A binder for this site on the small metal-binding protein has to meet two kinds of chemistry at once. Leucine, isoleucine and methionine offer a greasy patch, while a neighboring helix mixes acidic side chains with arginines. Burying nonpolar surface is generally rewarding, but taking water away from a charge is costly unless a partner replaces it.

Here is the target: MKRFDSGTLIPGSTWHAQAETEAEVVRRAVENMKNLNGETEVRPDMIERIKERIFDVDDGAKTRH

And here is our starting antibody Fv: VH: EVQLVQSGAEVKKPGSSVKVSCKASGGIFRSGDISWVRQAPGQGLEWMGGIILYFNKANYAQKFQGRVTITADESTSTAYMELSSLRSEDTAVYYCARKDYDDDSGRLGGPSWGQGTLVTVSS VL: NFMLTQPHSVSESPGKTVTISCTRSSGRINSRPVYWYQQRPGSAPTTVIYRGTERASGVPDRFSGSIDSSSNSASLTISGLKTEDEADYYCQSASNYTNIQVFGGGTKLTVL

Predicted complex (target, then binder):
Amino acid sequence: MKRFDSGTLIPGSTWHAQAETEAEVVRRAVENMKNLNGETEVRPDMIERIKERIFDVDDGAKTRH
Amino acid sequence: EVQLVQSGAEVKKPGSSVKVSCKASGGIFRSGDISWVRQAPGQGLEWMGGIILYFNKANYAQKFQGRVTITADESTSTAYMELSSLRSEDTAVYYCARKDYDDDSGRLGGPSWGQGTLVTVSS
Amino acid sequence: NFMLTQPHSVSESPGKTVTISCTRSSGRINSRPVYWYQQRPGSAPTTVIYRGTERASGVPDRFSGSIDSSSNSASLTISGLKTEDEADYYCQSASNYTNIQVFGGGTKLTVL
Repeated sequence: MKRFDSGTLIPGSTWHAQAETEAEVVRRAVENMKNLNGETEVRPDMIERIKERIFDVDDGAKTRH
Repeated sequence: EVQLVQSGAEVKKPGSSVKVSCKASGGIFRSGDISWVRQAPGQGLEWMGGIILYFNKANYAQKFQGRVTITADESTSTAYMELSSLRSEDTAVYYCARKDYDDDSGRLGGPSWGQGTLVTVSS
Repeated sequence: NFMLTQPHSVSESPGKTVTISCTRSSGRINSRPVYWYQQRPGSAPTTVIYRGTERASGVPDRFSGSIDSSSNSASLTISGLKTEDEADYYCQSASNYTNIQVFGGGTKLTVL
């Protein structure tokens, strides 16, 4: 699983996006930013900033037990 | 290609405030992230806070929360850091540093650094 | 928050190789980009390495950065040491969940 936490990019923000692929995490993060900020598009440099903040999260099966 | 020019050195009394400016030239101002970093004499680099210019939102290191305010003015391409309730321990060189989008690689490049602003706090 | 731990000082002879470590105390070293800065006395820092491994423009290829997930550390390696490489070197990274930035304590490189 891959994860982006909005607080790493938008100070004070508390939502996250999590998915199997970076592409899906980016897509979900972009949708949330557009919806919350009323923007119709997100600049390429901002997409790069999102990608820079995506990290791997352990599968629950691997980290339990 | 982004260049950062900071305001000049300041001498302050304990209990007062200082506001340092950081003017950016080159690039698209709103596409950058600006950090404020200080260095006391003979010490290392210490992050104070930063501003994400795209959102015009700042965040601060816990040590400085409540004493530091970071702002930006897009019309003048200038960021500001204001530190209040100054103490002698606040004597340091204050730097701004800016990460920006690299047009060639399509990725964020390493920071450009301002020349530094010496703030001296003495009675 | 987390800490980035660097050796206080390192030294080596001209022409040799030195490695400066940067170990992260909590969270994964590869979760956020690592930057390396060079600072000569009386000067502002300059960027040497960004994103853990990428040289900044104008930085000689004898400077290299690496990430070691097993030791949770980043490294700056300088081969073919020159006297002009004497400086303080700092690493920087960020928290996984917020936009808090952290600098390492710095490493004084002496070239003897």

None of these antibodies has been made or assayed, so every structure and binding effect is a prediction. H: and L: mark the heavy and light chains, each numbered sequentially, and residues without a prefix belong to the target.

At the start, H:Phe55 lies against the greasy patch, H:Asp33 pairs with Arg49 and Arg53, and the light chain reaches Glu52 and the target's Phe55. We compare each mutant with the baseline, meaning the best design so far, and keep its substitutions only if it ranks better.

## H:K57D

Our first mutant, H:K57D, ranks far worse. In CDR-H2, H:Lys57 rests against Ile10 and Pro11, and with aspartate the complex has no reliable pose. Lysine has a long hydrocarbon stem, whereas aspartate probably holds its charge too close to this nonpolar surface.

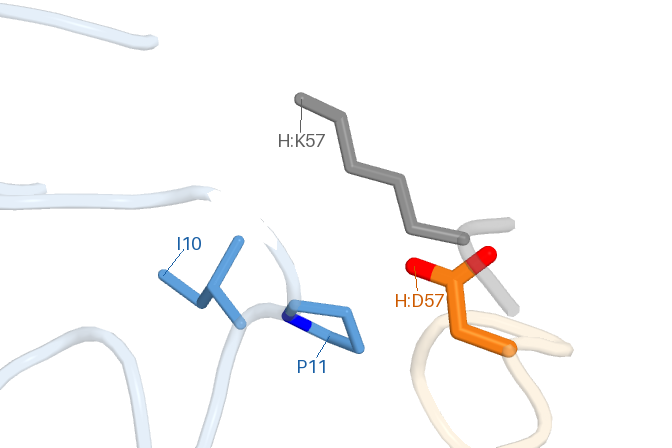
H:K57D beside Ile10 and Pro11, with the old side chain in gray, the new one in orange and target residues in blue. Each close-up shows one of several predicted models, with close polar atoms joined by dashes; only those that persist from model to model count as bonds in the text.

## H:F55Y with L:R32L

Together, H:F55Y and L:R32L are strongly disfavored by the calculation. H:Phe55 contacts Leu9, Ile10, Met33 and Met46, while L:Arg32 leans on Arg53 despite their like charges. The mutant cannot be placed with confidence. A hydroxyl may be unwelcome in the greasy patch, but either substitution could be responsible.

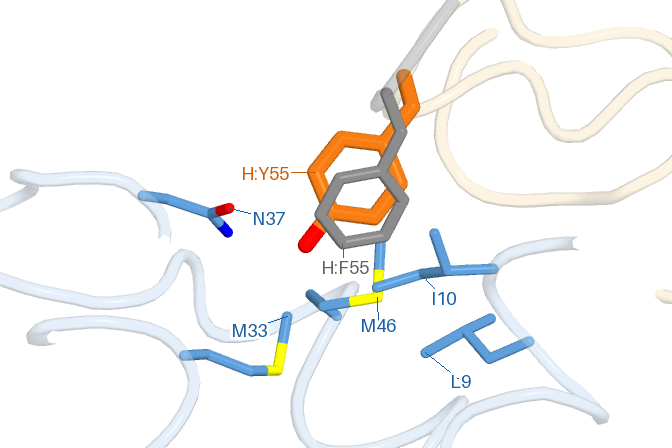
H:F55Y with Leu9, Ile10, Met33, Asn37 and Met46.

## H:S31K

H:S31K, in CDR-H1, is predicted to be neutral. The backbone hydrogen bond to Arg49 survives, and lysine adds packing and a salt bridge with Asp45. Presumably the cost of desolvating and ordering the lysine cancels that gain. We keep serine.

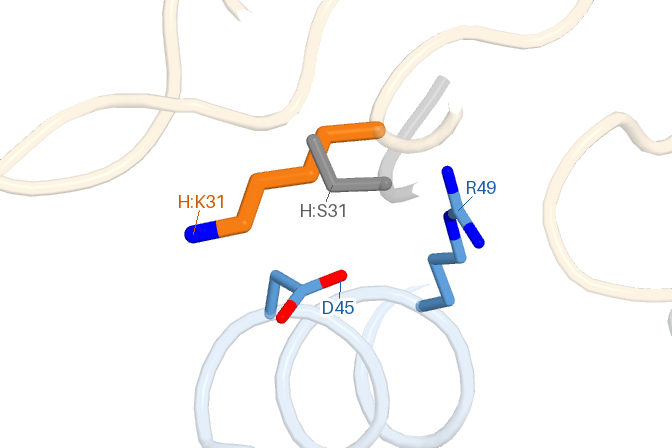
H:S31K with Asp45 and Arg49.

## H:Y101N

With H:Y101N, predicted binding is weaker. This CDR-H3 tyrosine lies against Asp45, and the asparagine mutant gives no trustworthy arrangement to inspect. A small amide probably cannot replace the broad surface of the ring.

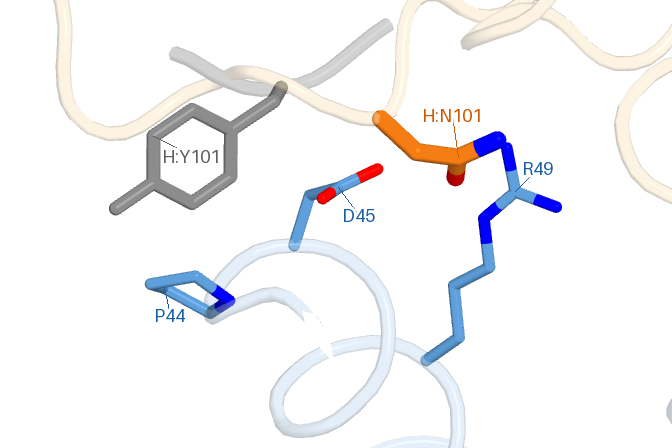
H:Y101N with Pro44, Asp45 and Arg49.

## H:F55Q with L:N99S

The pair H:F55Q and L:N99S ranks far worse, and its pose is uncertain. Glutamine puts a polar group where phenylalanine covers the greasy patch, a plausible penalty. But serine also replaces L:Asn99, which touches Thr8 and shares a backbone hydrogen bond with Gly7, so we cannot divide the blame.

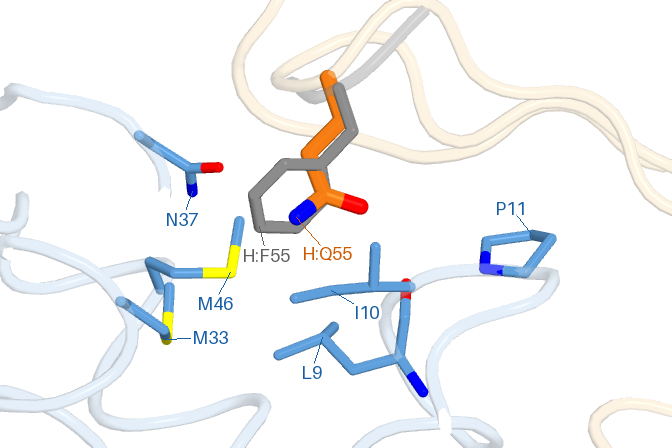
H:F55Q laid onto the earlier design's pose, with Leu9, Ile10, Pro11, Met33, Asn37 and Met46.

## H:R30S

H:R30S is favored by the calculation and becomes the baseline. H:Arg30 has no lasting partner on the target, whereas serine hydrogen-bonds to Arg43 through both backbone and side chain. Packing also appears between H:Asp33 and Arg49, H:Ile52 and Leu9, and H:Tyr101 and Pro44. The gain could come from these contacts or from removing a positive charge near Arg43.

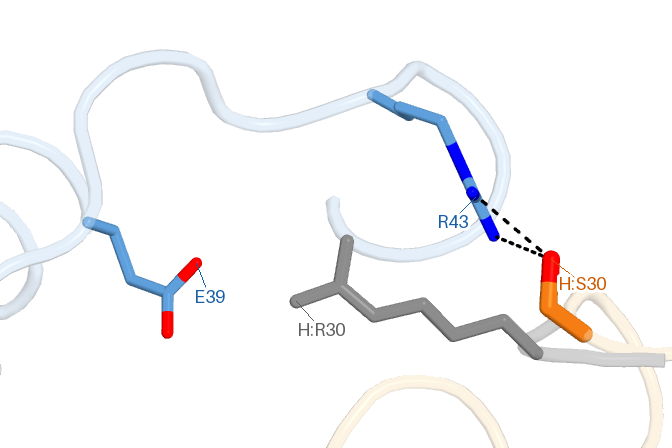
H:R30S with Glu39 and Arg43.

## H:G32R

H:G32R is predicted to be deleterious. Glycine and arginine both merely graze Arg49, but the surroundings shift. H:Leu108 leaves Glu48 and Arg49, and H:Tyr101 trades Pro44 for Arg49 and Glu52. A bulky cation may disturb the neighboring loops while earning little itself.

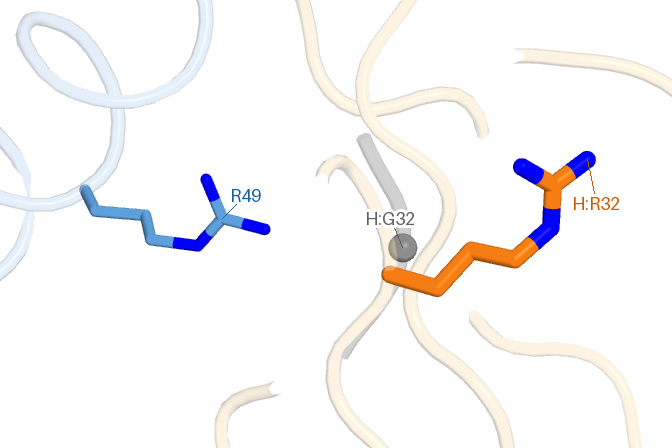
H:G32R with Arg49.

## H:S30M

H:S30M ranks about level with the baseline, so serine stays. Methionine gives up the hydrogen bonds to Arg43, while the light chain gains contacts with Glu52 and Phe55. Those hydrogen bonds thus look dispensable, which suggests that the earlier gain here owes more to removing arginine.

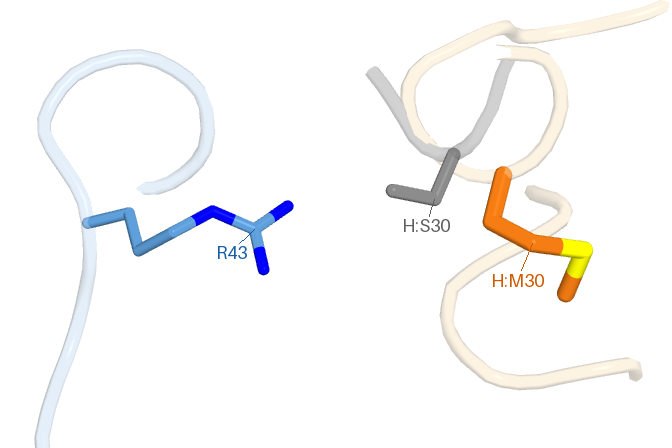
H:S30M with Arg43.

## H:F55H with H:A58N

Predicted binding is much weaker for H:F55H with H:A58N, and no dependable pose emerges. Histidine keeps a ring but is more polar than phenylalanine, likely a poor match for leucine and methionine. H:Ala58 only brushes Pro11, although its replacement could still matter.

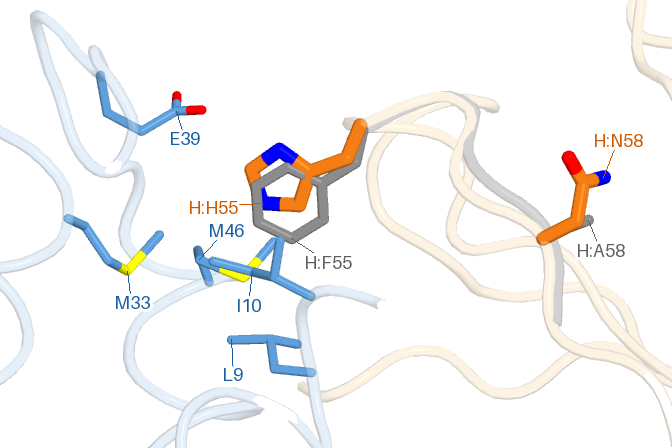
H:F55H and H:A58N laid onto the earlier design's pose, with Leu9, Ile10, Met33, Glu39 and Met46.

## H:D33S

The calculation strongly disfavors H:D33S. In the baseline, H:Asp33 of CDR-H1 sits against Arg49 and forms a salt bridge with it. The mutant's geometry is unresolved, but serine cannot balance an arginine's charge, and that is the likely loss.

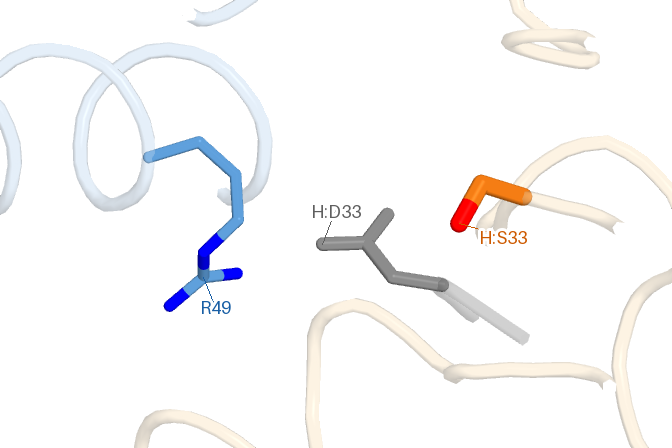
H:D33S with Arg49.

## H:Y54M with H:L108W

Combining H:Y54M and H:L108W ranks worse. Methionine keeps the tyrosine's packing against Arg43 and Met46 but loses its hydrogen bond to the Glu41 backbone. In CDR-H3, tryptophan retains the leucine's contacts with Glu48 and Arg49 but misses Glu52. Either loss might count, and notice that a bigger side chain need not reach more of the target.

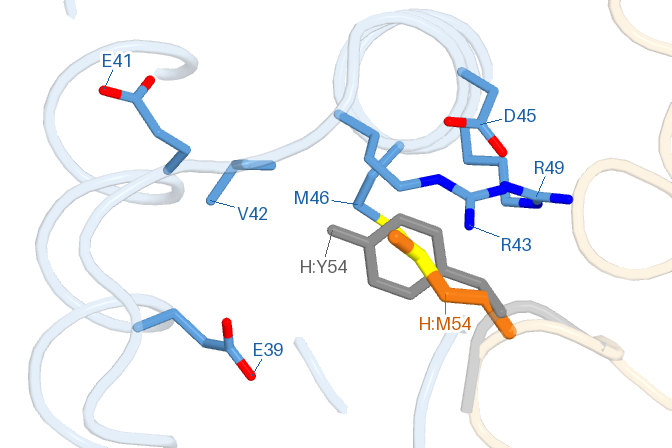
H:Y54M among target residues including Glu41, Arg43 and Met46.

## H:L53P

H:L53P is predicted to be beneficial, and we carry it forward. Neither leucine nor proline makes steady contact with the target. Elsewhere, H:Asp33 gains a salt bridge with Arg53 while nearing the like-charged Glu52, and H:Lys99 gains a backbone hydrogen bond to Arg49; some contacts with Arg43, Arg49 and Leu9 disappear. This mixed exchange does not explain the result, though proline may help shape CDR-H2 by restricting its backbone.

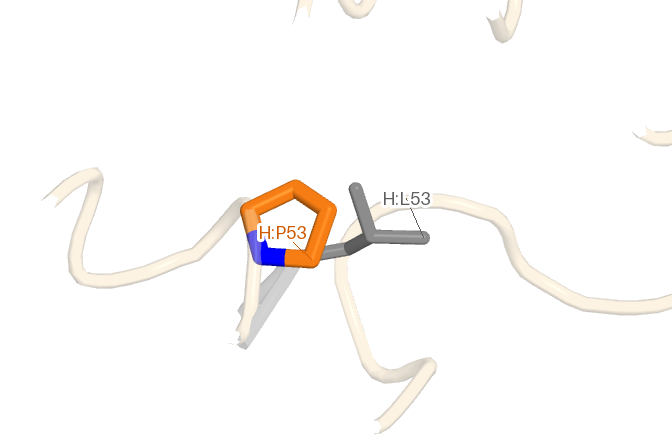
H:L53P, with no target residue close enough to draw.

## H:D33T

With H:D33T, predicted binding is weaker. Aspartate's salt bridges to Arg49 and Arg53 give way to a hydrogen bond with Arg49. Escaping the repulsion from Glu52 apparently does not compensate. As with serine, a hydroxyl seems a poor substitute for a negative charge.

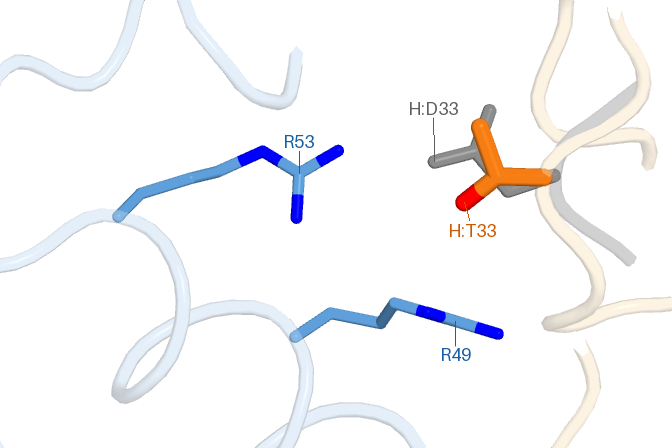
H:D33T with Arg49 and Arg53.

## H:Y54K

H:Y54K ranks far worse. In this baseline, the tyrosine rests on Arg43 and Met46 and hydrogen-bonds to Glu39. Lysine leaves us without a credible pose. It removes a flat packing surface and would bring positive charge toward Arg43, and both probably hurt.

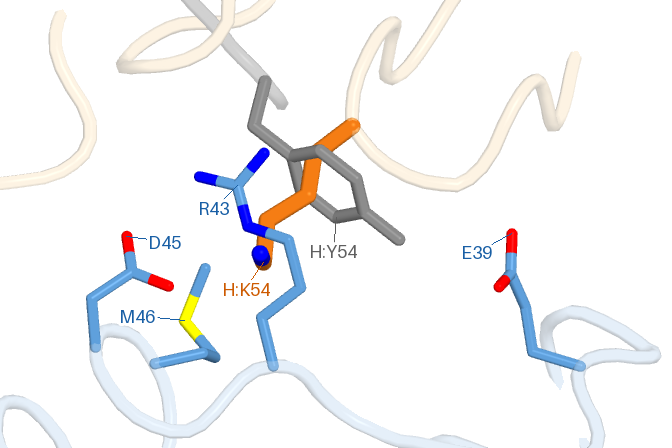
H:Y54K with Glu39, Arg43, Asp45 and Met46.

## H:L108K

H:L108K is disfavored by the calculation. Leucine lies across Glu48, Arg49 and Glu52, while lysine finds no stable partner despite those glutamates. L:Pro33 and L:Tyr35 also lose Glu52, although L:Arg51 gains a salt bridge to it. Charged side chains have nonpolar stems, and leucine may be well suited to covering them.

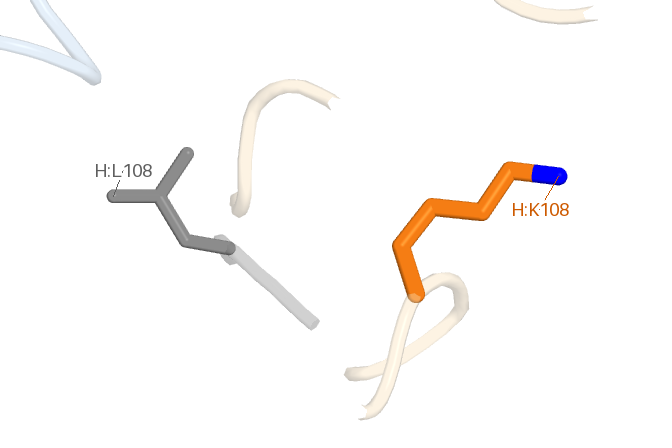
H:L108K, with the old binder laid onto the new pose and no target residue close enough to draw.

## H:K57T with L:A56P

For H:K57T with L:A56P, predicted binding is stronger, and both enter the baseline. Threonine exchanges lysine's contact with Pro11 for a hydrogen bond to the Leu9 backbone. H:Ile52 returns to Leu9, and H:Asp33 packs against Arg49 again but loses Arg53. Neither L:Ala56 nor its replacement steadily touches the target. A small, uncharged group beside the greasy patch is the more direct explanation, but no mutant isolates it.

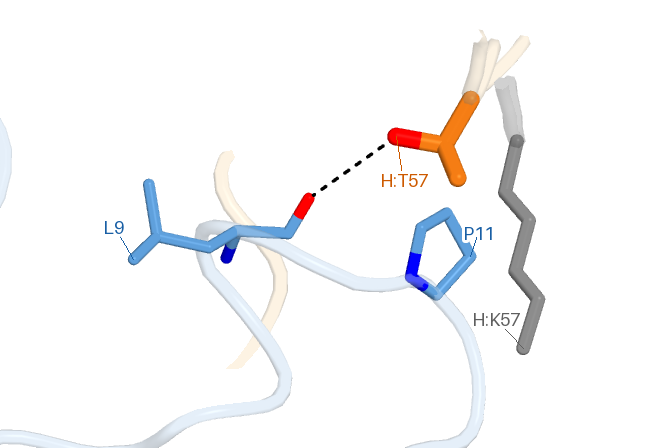
H:K57T with Leu9 and Pro11.

## H:Y101A with L:N99V

H:Y101A with L:N99V is predicted to be severely deleterious. By now H:Tyr101 spans Asp45, Glu48, Arg49 and Glu52, hydrogen-bonding to the last. Alanine hardly reaches Arg49, and H:Asp33 switches its salt bridge from Arg49 to Arg53. Valine keeps Thr8 and adds contacts with Gly7, Leu9 and Pro11. Given the earlier asparagine result, the missing ring is the likelier cause, though valine may contribute.

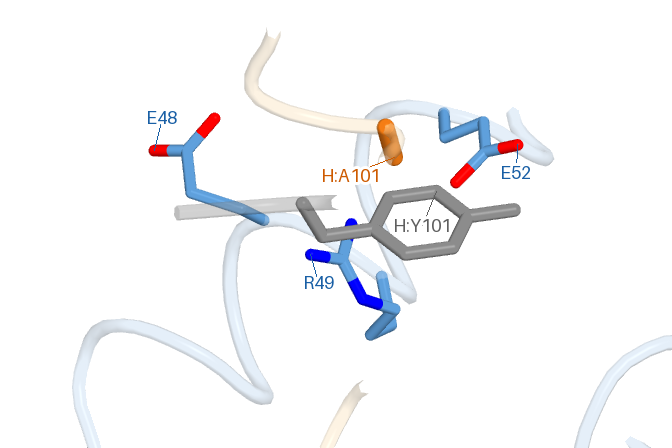
H:Y101A with Glu48, Arg49 and Glu52, the old binder laid onto the new pose.

## L:P33A with L:Y35R

L:P33A with L:Y35R leaves predicted binding essentially unchanged, so neither is kept. In CDR-L1, alanine loses proline's packing against Glu52, while arginine turns tyrosine's hydrogen bond to that glutamate into a salt bridge. The effects may cancel, or both may be small.

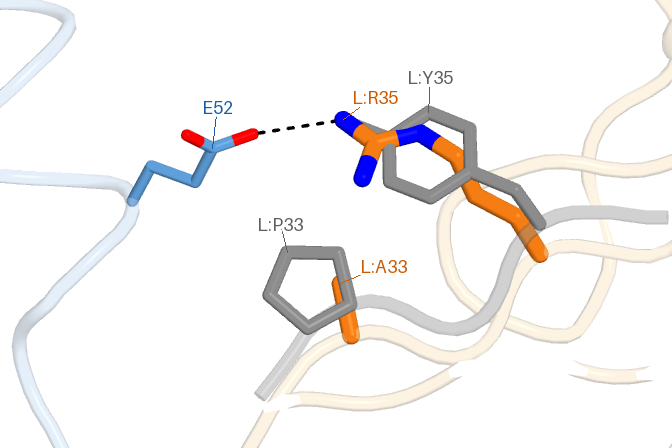
L:P33A and L:Y35R with Glu52.

## What this target wants

The best design overall carries H:R30S, H:L53P, H:K57T and L:A56P. It ranks far better than the start, and its interface is predicted with moderate confidence.

Here is its sequence: VH: EVQLVQSGAEVKKPGSSVKVSCKASGGIFSSGDISWVRQAPGQGLEWMGGIIPYFNTANYAQKFQGRVTITADESTSTAYMELSSLRSEDTAVYYCARKDYDDDSGRLGGPSWGQGTLVTVSS VL: NFMLTQPHSVSESPGKTVTISCTRSSGRINSRPVYWYQQRPGSAPTTVIYRGTERPSGVPDRFSGSIDSSSNSASLTISGLKTEDEADYYCQSASNYTNIQVFGGGTKLTVL

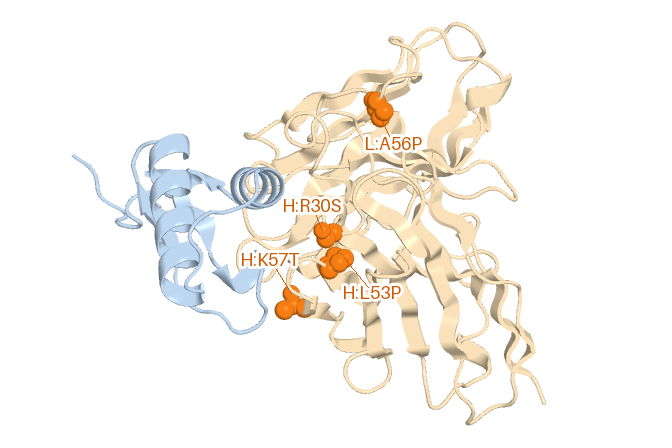
The whole final complex, with the target in pale blue, the binder in pale orange and side chains that differ from the start as orange spheres.

The predictions favor an interface carried by the heavy chain. On the charged helix, they favor a carboxylate at H:Asp33 facing Arg49, a broad aromatic side chain at H:Tyr101 and nonpolar packing from H:Leu108. They also favor H:Tyr54 against Arg43 and Met46, and the nonpolar ring of H:Phe55 on the greasy patch, although every replacement of that ring comes with a second substitution.

Around this core, they favor an uncharged residue at H:30, proline at H:53, and threonine at H:57 in company with proline at L:56. The light chain adds contacts with Thr8, Glu52 and Phe55, and tolerates some change around Glu52.

The calculation argues against neutralizing H:Asp33, shrinking H:Tyr101 or making H:Phe55 more polar. It also disfavors aspartate at H:57, arginine at H:32, and lysine at H:54 or H:108. Even on this highly charged surface, an extra salt bridge is no guarantee of stronger predicted binding.